# Antibody loop substitutions against a PTS EIIA domain

The surface covered by this antibody Fv consisted of helices and neighbouring loops on the PTS EIIA type-2 domain of the multiphosphoryl transfer protein from Haemophilus influenzae. It mixed exposed leucines with arginines, histidines and small polar residues. All structures and binding effects described here were computed, not measured.

Target sequence: LELSESNIHLNANAIDKQQAIEMAVSALVQAGNVENGYLQGMLARELQTSTFLGNGIAIPHGTLDTRLMVKKTGVQVFQFPQGIEWGEGNIAYVVIGIAARSDEHLSLLRQLTHVLSDEDTAAKLAKITDVAEFCAILMGE

Starting Fv: VH: QITLKESGPTLVKPTQTLTLTCTVSGFKRIFLEVNWIRQPPGKALEWLGVILVDHDKYYNAAFMSRLTITKDNSKNQVVLTMNNMDPVDTATYYCARLDYEQKIDGFAYWGQGTLVTVSS VL: DIQMTQSPSSLSASVGDRVTITCKASQDIDDELAWYQQKPGKAPKLLIYDATNRLTGVPDRFSGSGYGTDFTFTISSLQPEDIATYFCQQDYKVPFTFGQGTKLEIK

Folding the sequences together gives this model.
Amino acid sequence: LELSESNIHLNANAIDKQQAIEMAVSALVQAGNVENGYLQGMLARELQTSTFLGNGIAIPHGTLDTRLMVKKTGVQVFQFPQGIEWGEGNIAYVVIGIAARSDEHLSLLRQLTHVLSDEDTAAKLAKITDVAEFCAILMGE
Amino acid sequence: QITLKESGPTLVKPTQTLTLTCTVSGFKRIFLEVNWIRQPPGKALEWLGVILVDHDKYYNAAFMSRLTITKDNSKNQVVLTMNNMDPVDTATYYCARLDYEQKIDGFAYWGQGTLVTVSS
Amino acid sequence: DIQMTQSPSSLSASVGDRVTITCKASQDIDDELAWYQQKPGKAPKLLIYDATNRLTGVPDRFSGSGYGTDFTFTISSLQPEDIATYFCQQDYKVPFTFGQGTKLEIK
Repeated sequence: LELSESNIHLNANAIDKQQAIEMAVSALVQAGNVENGYLQGMLARELQTSTFLGNGIAIPHGTLDTRLMVKKTGVQVFQFPQGIEWGEGNIAYVVIGIAARSDEHLSLLRQLTHVLSDEDTAAKLAKITDVAEFCAILMGE
Repeated sequence: QITLKESGPTLVKPTQTLTLTCTVSGFKRIFLEVNWIRQPPGKALEWLGVILVDHDKYYNAAFMSRLTITKDNSKNQVVLTMNNMDPVDTATYYCARLDYEQKIDGFAYWGQGTLVTVSS
Repeated sequence: DIQMTQSPSSLSASVGDRVTITCKASQDIDDELAWYQQKPGKAPKLLIYDATNRLTGVPDRFSGSGYGTDFTFTISSLQPEDIATYFCQQDYKVPFTFGQGTKLEIK
């Protein structure tokens, strides 16, 4: 996993889940992770089952079909202090848009889960205002 | 401490559908990944598939056409469904997972296993 | 699929002997290899992950080495309680695959 401060967007705002997903895909396109058109894959994947992980975290990503659009595995992280309704009463305060090639998705998800499974750590990420500190925590440092 | 337990044991007739439930307890945090692995009598372990924390799934291609892994509404249970069972599918079935907190990449946690017998 | 070939398939040794089991992957898997012990009627027990890392609580007599395609599992001084079948497993790429096992017996 390659993660830098430029992949982290603190104090973001979105009106709903769809806009949050649109923001994540736009950032993934800008960073060179995915081709145009990945948005439809991420939206379609969300309709299959929610990508809410738990601990105030959502991890939207594309369908299996849209993995062909992934040029470079990576993530774009958005902090929404106001919270975003993610379905079934779940509120996401951190949204991690994921673009992963098929052979890298499992490894990437396991790396993120090492950090995000800790409830206290996840709660801290929802409130941090320092991008460098956010990045260090998410990288497991 | 994390524990896993498979439902069963189960007797299934040929062509019927197997349903197994893995119940996971001892979690401090909500993240649920479960691998299904089976062992036919006297044979090697066979990995069947996994459901990940993001609900994505990977299946062994050899079983893909008849295999479904889902999470139960309770989020502490993972269900394996395997269609069109045959006597060669007789095996001990295990659920297993990694230890995310300690970064252990092998299967650190296993259920005790459940015997599935397929016979007429 | 990555094939894991384990040898020997069975092994008989005396208490105190050094025991060596090998595992060969059909392609490069870096260090993404685990070793398990399985006693009759029990689930496998993870001993070593990432080729060389012993789990907490696993006795020092168990060790692993290797990188790439050739891996070795060693019991430095065999004990009576080590009677079991031992498996290697790659976790480099799905489907995860296991060696056929080595049945270890005491003479």

Binder residues carry H: for the heavy chain or L: for the light chain, and target residues have no prefix. Numbering is sequential along each chain and follows no antibody scheme.

In the starting model, CDR-H2 lay across Leu53, Leu106 and Leu109 and made polar contacts with Arg45, His61, Arg67 and His105. CDR-H1 and CDR-H3 covered the helical stretch from Arg110 to Ser117, while CDR-L3 touched Leu106. Each design was made from and compared with the parent sequence, meaning the best so far, which was initially the starting Fv.

## 1. H:Phe31 to Leu and H:Val53 to Leu

Introducing H:Phe31 to Leu and H:Val53 to Leu lowered the predicted affinity. The CDR-H1 phenyl ring had rested against Thr113 and Ser117, whereas leucine reached only Ser117. In CDR-H2, H:Leu53 kept its contact with Leu53 but exchanged Leu109 for Thr113. The salt bridge from H:Glu33 to Arg110 also disappeared. Both positions stayed hydrophobic, suggesting that shape mattered at one or both.

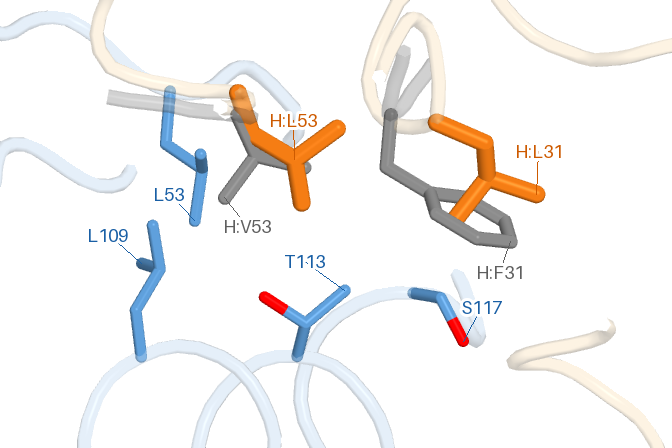
H:Phe31 to Leu and H:Val53 to Leu, with old side chains gray, new ones orange, and target residues Leu53, Leu109, Thr113 and Ser117 blue. These views use one predicted model apiece and draw its polar contacts as dashes; the text follows the consensus of the predictions, so the two can differ.

## 2. H:Arg29 to Thr, H:Asp56 to Tyr and H:Tyr58 to Ser

Following these substitutions, the Fv was predicted to bind less tightly. H:Asp56 had formed salt bridges with Arg45 and Arg67 and a hydrogen bond with His61. The uncharged tyrosine instead leaned on His105 and bonded to the Ser102 backbone. H:Ser58 lost the contacts with Arg67, His105 and Leu106, and neither residue at H:29 engaged the target steadily. Lost charge pairing was a plausible cause, though it was not isolated.

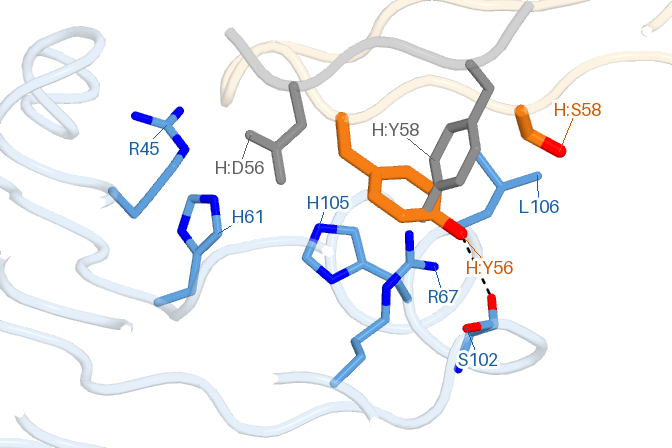
H:Asp56 to Tyr and H:Tyr58 to Ser, with Arg45, His61, Arg67, Ser102, His105 and Leu106.

## 3. H:His55 to Tyr and H:Gln102 to Lys

This pair produced essentially unaltered binding in the prediction. H:His55 had only grazed Arg45, Thr49 and Ser50, and tyrosine likewise skimmed Arg45 and Thr49. Position H:102 had no lasting contact before or after, so there was apparently little to disturb.

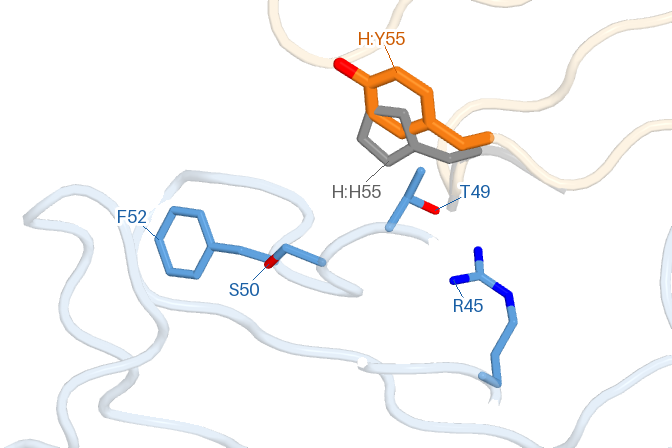
H:His55 to Tyr beside Arg45, Thr49, Ser50 and Phe52.

## 4. H:Arg29 to Tyr and H:Asp56 to Tyr

According to the structural model, these tyrosines decreased binding. H:Tyr29 gained a hydrogen bond to Asn90, and H:Tyr56 lay against His61, Leu64 and His105. However, the salt bridges to Arg45 and Arg67 were gone, as was the bond from H:Tyr58 to Arg67. Together with design 2, this suggested that aromatic packing was a poor replacement for a carboxylate between these arginines.

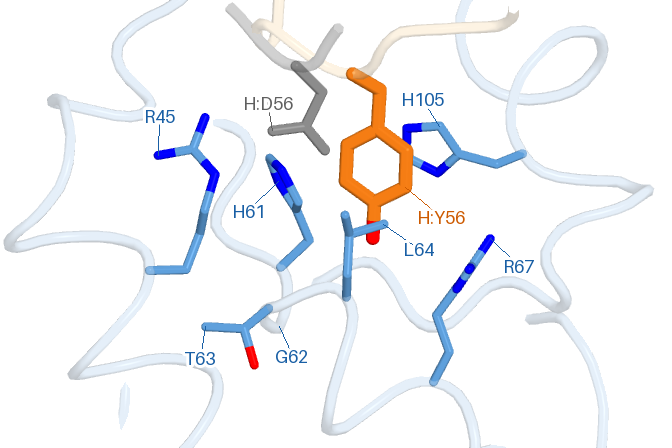
H:Asp56 to Tyr among Arg45, His61, Leu64, Arg67 and His105.

## 5. H:Tyr58 to Asp and H:Leu98 to Asn

Introducing these polar residues kept the predicted affinity about level. H:Asp58 gave up the tyrosine's contacts with Arg67, His105 and Leu106, and H:Asn98 in CDR-H3 only brushed Arg110, against which leucine had packed. New contacts from H:Lys28 to Asn55 and from H:Asp105 to Arg110 may have compensated.

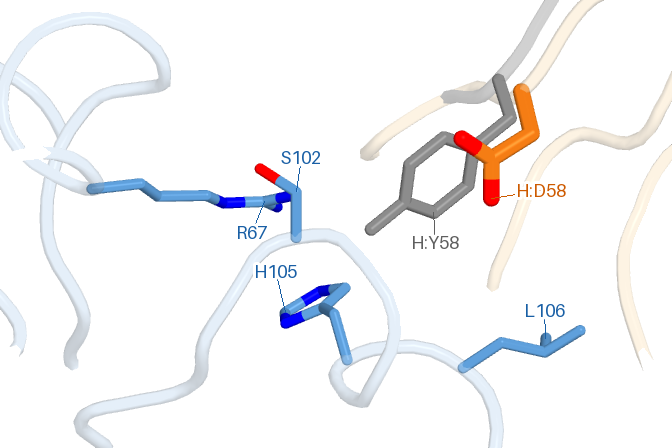
H:Tyr58 to Asp, with Arg67, Ser102, His105 and Leu106.

## 6. H:Arg29 to His and H:Leu98 to Glu

After these substitutions, the Fv was expected to bind about as tightly as the parent sequence. H:His29 bonded to the Ser117 backbone, while H:Glu98 added a salt bridge to Arg110 and a hydrogen bond to His114. Arg110 also paired with L:Asp91 but lost H:Glu33. The arginine was partly exchanging acidic partners, which may explain the lack of a net gain.

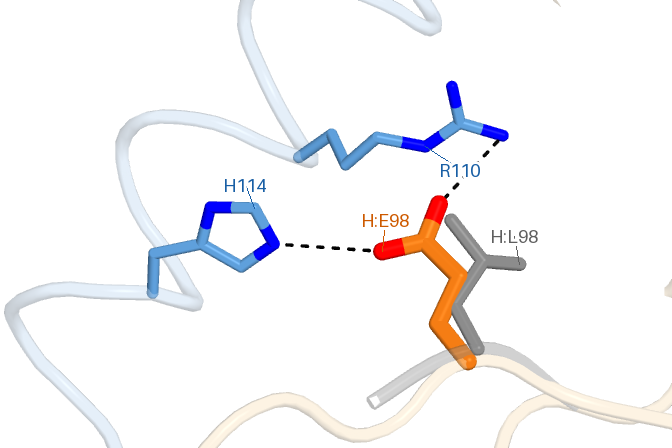
H:Leu98 to Glu beside Arg110 and His114.

## 7. H:His55 to Tyr and H:Tyr58 to Ile

This combination produced weaker predicted binding. H:Tyr55 settled against Thr49, while H:Ile58 retained Leu106 but lost His105 and, lacking a hydroxyl, the bond to Arg67. Elsewhere, H:Tyr100 lost His114 and L:Phe96 lost Leu106. Design 3 had tolerated H:Tyr55, making isoleucine the likelier cause. Yet design 5 had tolerated removing H:Tyr58, so the loss of that ring's contacts was not a full explanation.

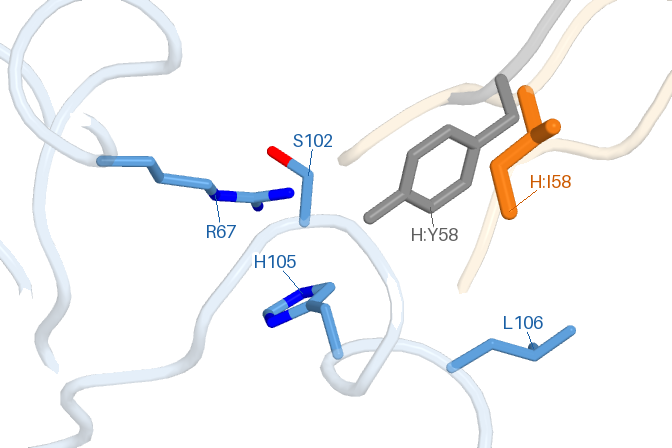
H:Tyr58 to Ile, with Arg67, Ser102, His105 and Leu106.

## 8. H:Arg29 to Gly, H:Glu101 to Lys and L:Val94 to Leu

In the model, these substitutions left binding largely unaffected. The longer L:Leu94 in CDR-L3 packed against Leu106, which valine had scarcely reached, while H:Gly29 and H:Lys101 made no stable contact. Any benefit may have been offset as H:Tyr58 lost packing with Leu106, and H:Tyr100 with Arg110 and His114.

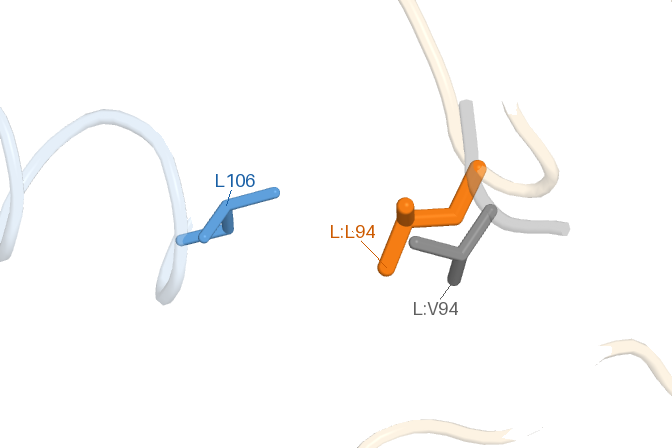
L:Val94 to Leu beside Leu106.

## 9. H:Arg29 to Val and H:Asp54 to Ile

Introducing these hydrophobic residues roughly preserved the computed affinity. H:Val29, like the arginine, had no steady partner. H:Ile54 lost the aspartate's hydrogen bonds to His61 and His105 but kept its backbone bond to Arg45 and its packing with Ile59 and Leu109. It added a backbone bond to Thr49 and contact with Thr51. This partly nonpolar site seemed to accept either chemistry.

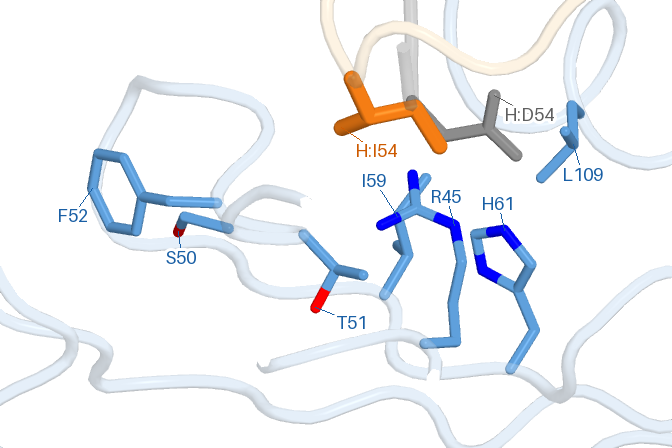
H:Asp54 to Ile among Arg45, Thr51, Ile59, His61 and Leu109.

## 10. H:Phe31 to Glu, H:Glu33 to Asp and H:Leu52 to Ser

With these substitutions, the Fv was predicted to bind less tightly. H:Glu31 lost the ring's packing against Thr113 and Ser117, and the shorter H:Asp33 no longer bridged to Arg110, which paired with H:Asp105 instead. H:Ser52 hardly reached Leu106 and Leu109, where leucine had packed. Designs 6 and 9 had tolerated losing the H:Glu33 bridge, so reduced hydrophobic packing was the more plausible cause.

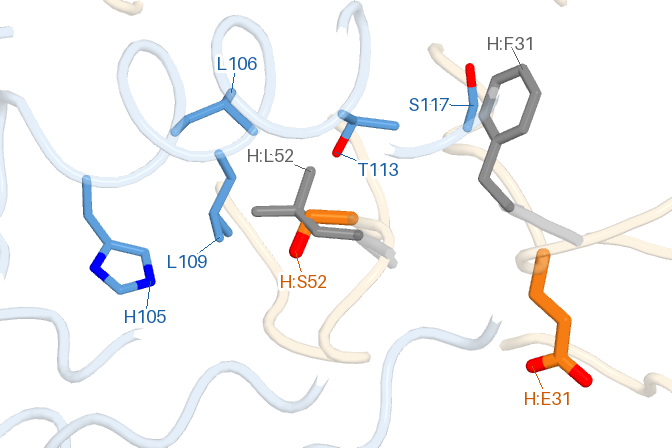
H:Phe31 to Glu and H:Leu52 to Ser, with Leu106, Leu109, Thr113 and Ser117.

## 11. H:Asp99 to Thr and H:Glu101 to Leu

Replacing these CDR-H3 acids produced little change in predicted binding. H:Thr99 grazed His114 as aspartate had, and H:Leu101 lost a marginal contact with Ser117. The backbone bond of H:Tyr100 shifted from His114 to Ser117. Neither negative charge appeared necessary.

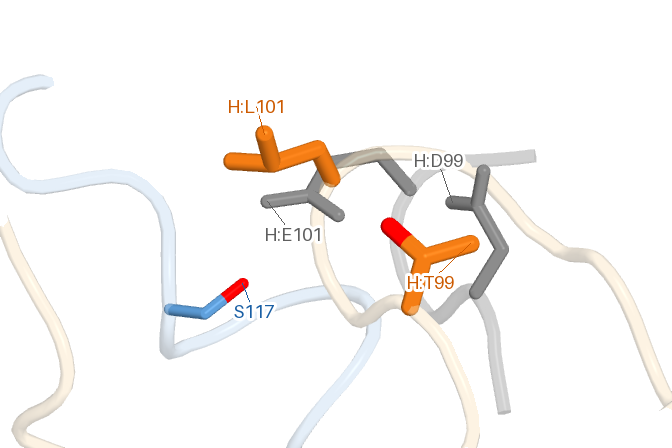
H:Asp99 to Thr and H:Glu101 to Leu, with Ser117.

## 12. H:His55 to Tyr, H:Leu98 to Asn and H:Glu101 to Asp

According to the model, these substitutions left binding about the same. H:Tyr55 gained packing with Thr49, H:Asn98 had only a faint contact with Arg110, and H:Asp101 stayed at the edge of Ser117. A new salt bridge from L:Asp91 to Arg110 may have balanced reduced packing on Ile59, Leu106 and Arg110. The starting Fv was still the parent sequence.

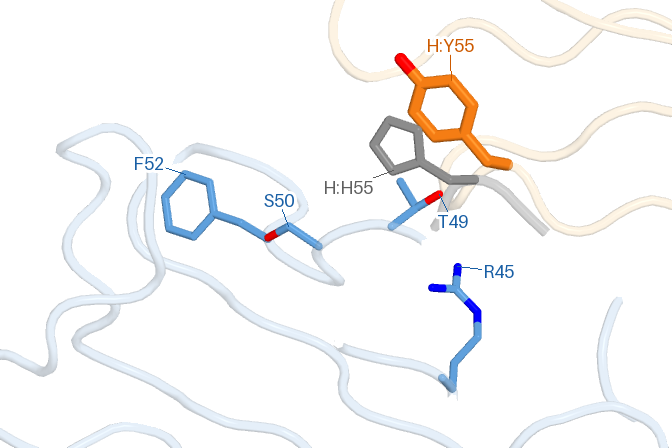
H:His55 to Tyr, with Arg45, Thr49, Ser50 and Phe52.

## 13. H:Arg29 to Ser, H:His55 to Gly and H:Tyr100 to His

Introducing these smaller residues slightly raised the predicted affinity, and all three entered the parent sequence. H:His100 kept the packing against Thr113 and His114, released Arg110, and bonded to His114 through its side chain in place of its backbone. H:Ser29 made no regular contact, and H:Gly55 only brushed Arg45. A compact polar ring may have suited this helix, but its contribution was not isolated.

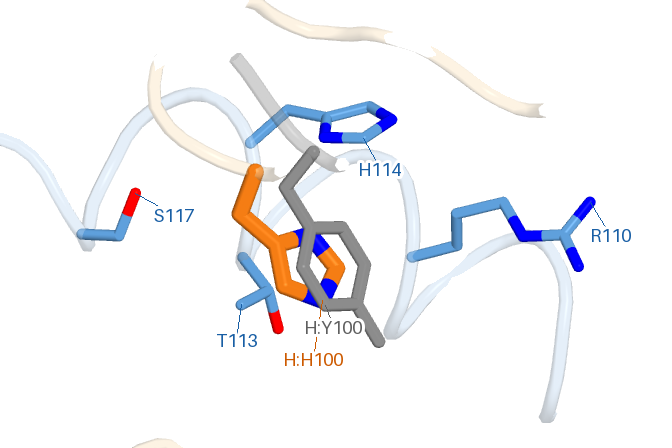
H:Tyr100 to His beside Arg110, Thr113, His114 and Ser117.

## 14. H:Ile30 to Trp, H:Leu52 to Gln and H:His100 to Gln

Following these substitutions, the Fv was expected to bind less tightly than the new parent sequence. H:Trp30 touched Leu53 as well as Gly54. H:Gln52 kept the leucine's packing and bonded to the Leu106 backbone, while H:Gln100 remained against His114 and replaced packing on Thr113 with a hydrogen bond. These contacts did not explain the decline. Possible costs were an amide among leucines and the contacts that H:Asp54 and H:Asp56 lost with His105.

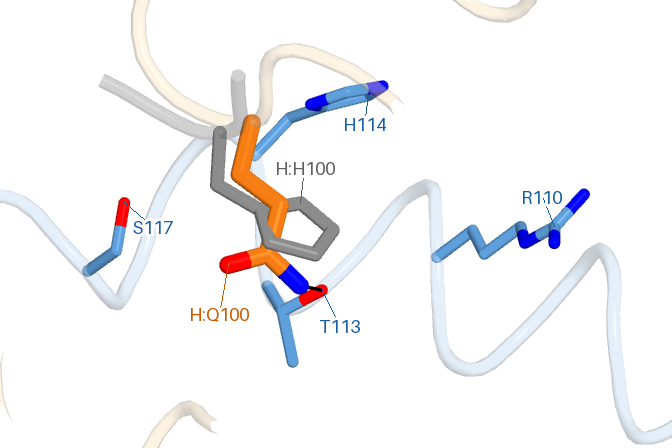
H:His100 to Gln beside Arg110, Thr113, His114 and Ser117.

## 15. H:Ile30 to Asn and H:Lys103 to Thr

This pair produced slightly weaker modelled binding and was not retained. H:Asn30 lost Gly54 and only skimmed Leu53, while H:Thr103 packed against His114 as lysine had. The small penalty may have been indirect, since H:Phe31 lost contact with Gly54 and Asn55, and H:His100 lost its bond to His114.

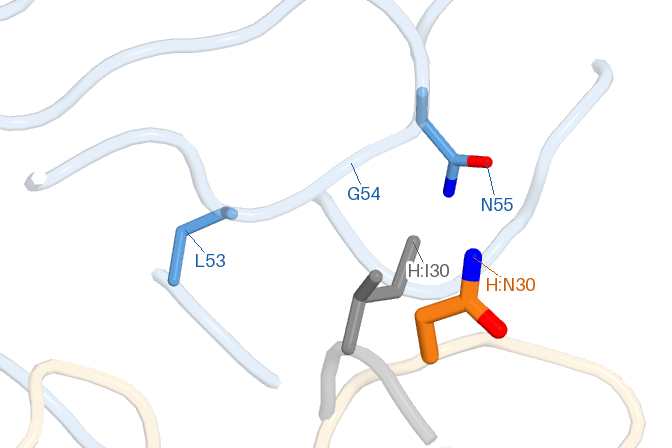
H:Ile30 to Asn, with Leu53, Gly54 and Asn55.

## 16. H:Ile30 to Gly and H:Asp99 to Ser

According to the structural model, these substitutions increased binding, and both were carried forward. H:Gly30 gave up packing with Gly54 and barely reached Leu53, while H:Ser99 grazed His114 as before. The contacts did not account for the gain. Glycine may have eased the backbone beside H:Phe31, but serine could also have contributed.

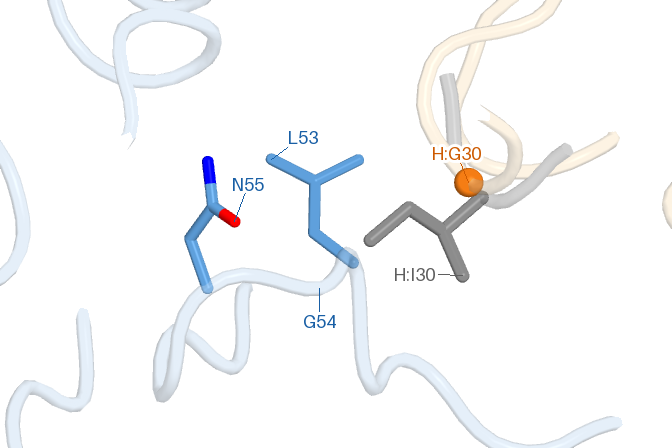
H:Ile30 to Gly, with Leu53, Gly54 and Asn55.

## 17. H:Leu98 to Pro and H:Ser99 to Asn

Introducing this pair raised the predicted affinity, and both were kept. Neither new residue held a steady contact, although leucine had packed against Arg110 and serine had brushed His114. Instead, H:Asp105 gained packing and a salt bridge with Arg110, and the backbones of H:Phe31 and Leu53 formed a hydrogen bond. Some CDR-H2 contacts with His61 and His105 were lost. Proline restricts backbone rotation, so the pair may have acted by reshaping CDR-H3.

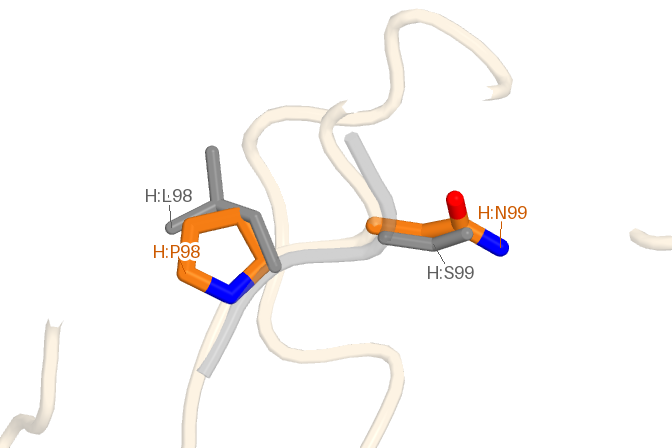
H:Leu98 to Pro and H:Ser99 to Asn, with the earlier binder overlaid on the new pose and no target residue close enough to draw.

## What the predictions favored

Design 17 was the best overall, with far better predicted binding than the starting Fv. It carried H:Arg29 to Ser, H:Ile30 to Gly, H:His55 to Gly, H:Leu98 to Pro, H:Asp99 to Asn and H:Tyr100 to His.

Final Fv: VH: QITLKESGPTLVKPTQTLTLTCTVSGFKSGFLEVNWIRQPPGKALEWLGVILVDGDKYYNAAFMSRLTITKDNSKNQVVLTMNNMDPVDTATYYCARPNHEQKIDGFAYWGQGTLVTVSS VL: DIQMTQSPSSLSASVGDRVTITCKASQDIDDELAWYQQKPGKAPKLLIYDATNRLTGVPDRFSGSGYGTDFTFTISSLQPEDIATYFCQQDYKVPFTFGQGTKLEIK

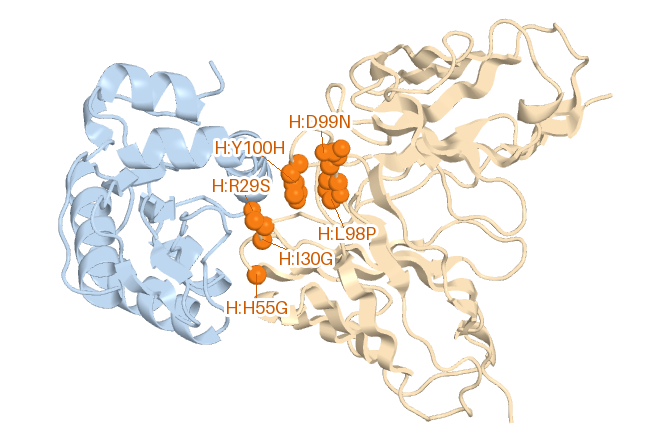
The final complex, with the target pale blue, the binder pale orange and side chains that differ from the start as orange spheres.

The predictions favored an acid at H:56 between Arg45 and Arg67, leucine at H:52 against Leu106 and Leu109, and phenylalanine at H:31 between the Leu53 loop and the Thr113 helix. H:Val53 and L:Phe96 extended the hydrophobic cover. In CDR-H3, H:Asp105 supplied a negative charge for Arg110, while H:His100 and H:Lys103 lay against Thr113 and His114, respectively.

Position H:54 tolerated aspartate or isoleucine, and H:58 tyrosine or aspartate. The substitutions to avoid appeared to be tyrosine at H:56, serine or glutamine at H:52, leucine or glutamate at H:31, and isoleucine at H:58, although each was tested only in combination. Extra contacts alone did not ensure a predicted gain. The favored designs kept the main packing and charge pairs while placing smaller or conformationally distinctive residues, including glycine and proline, in the loops around them.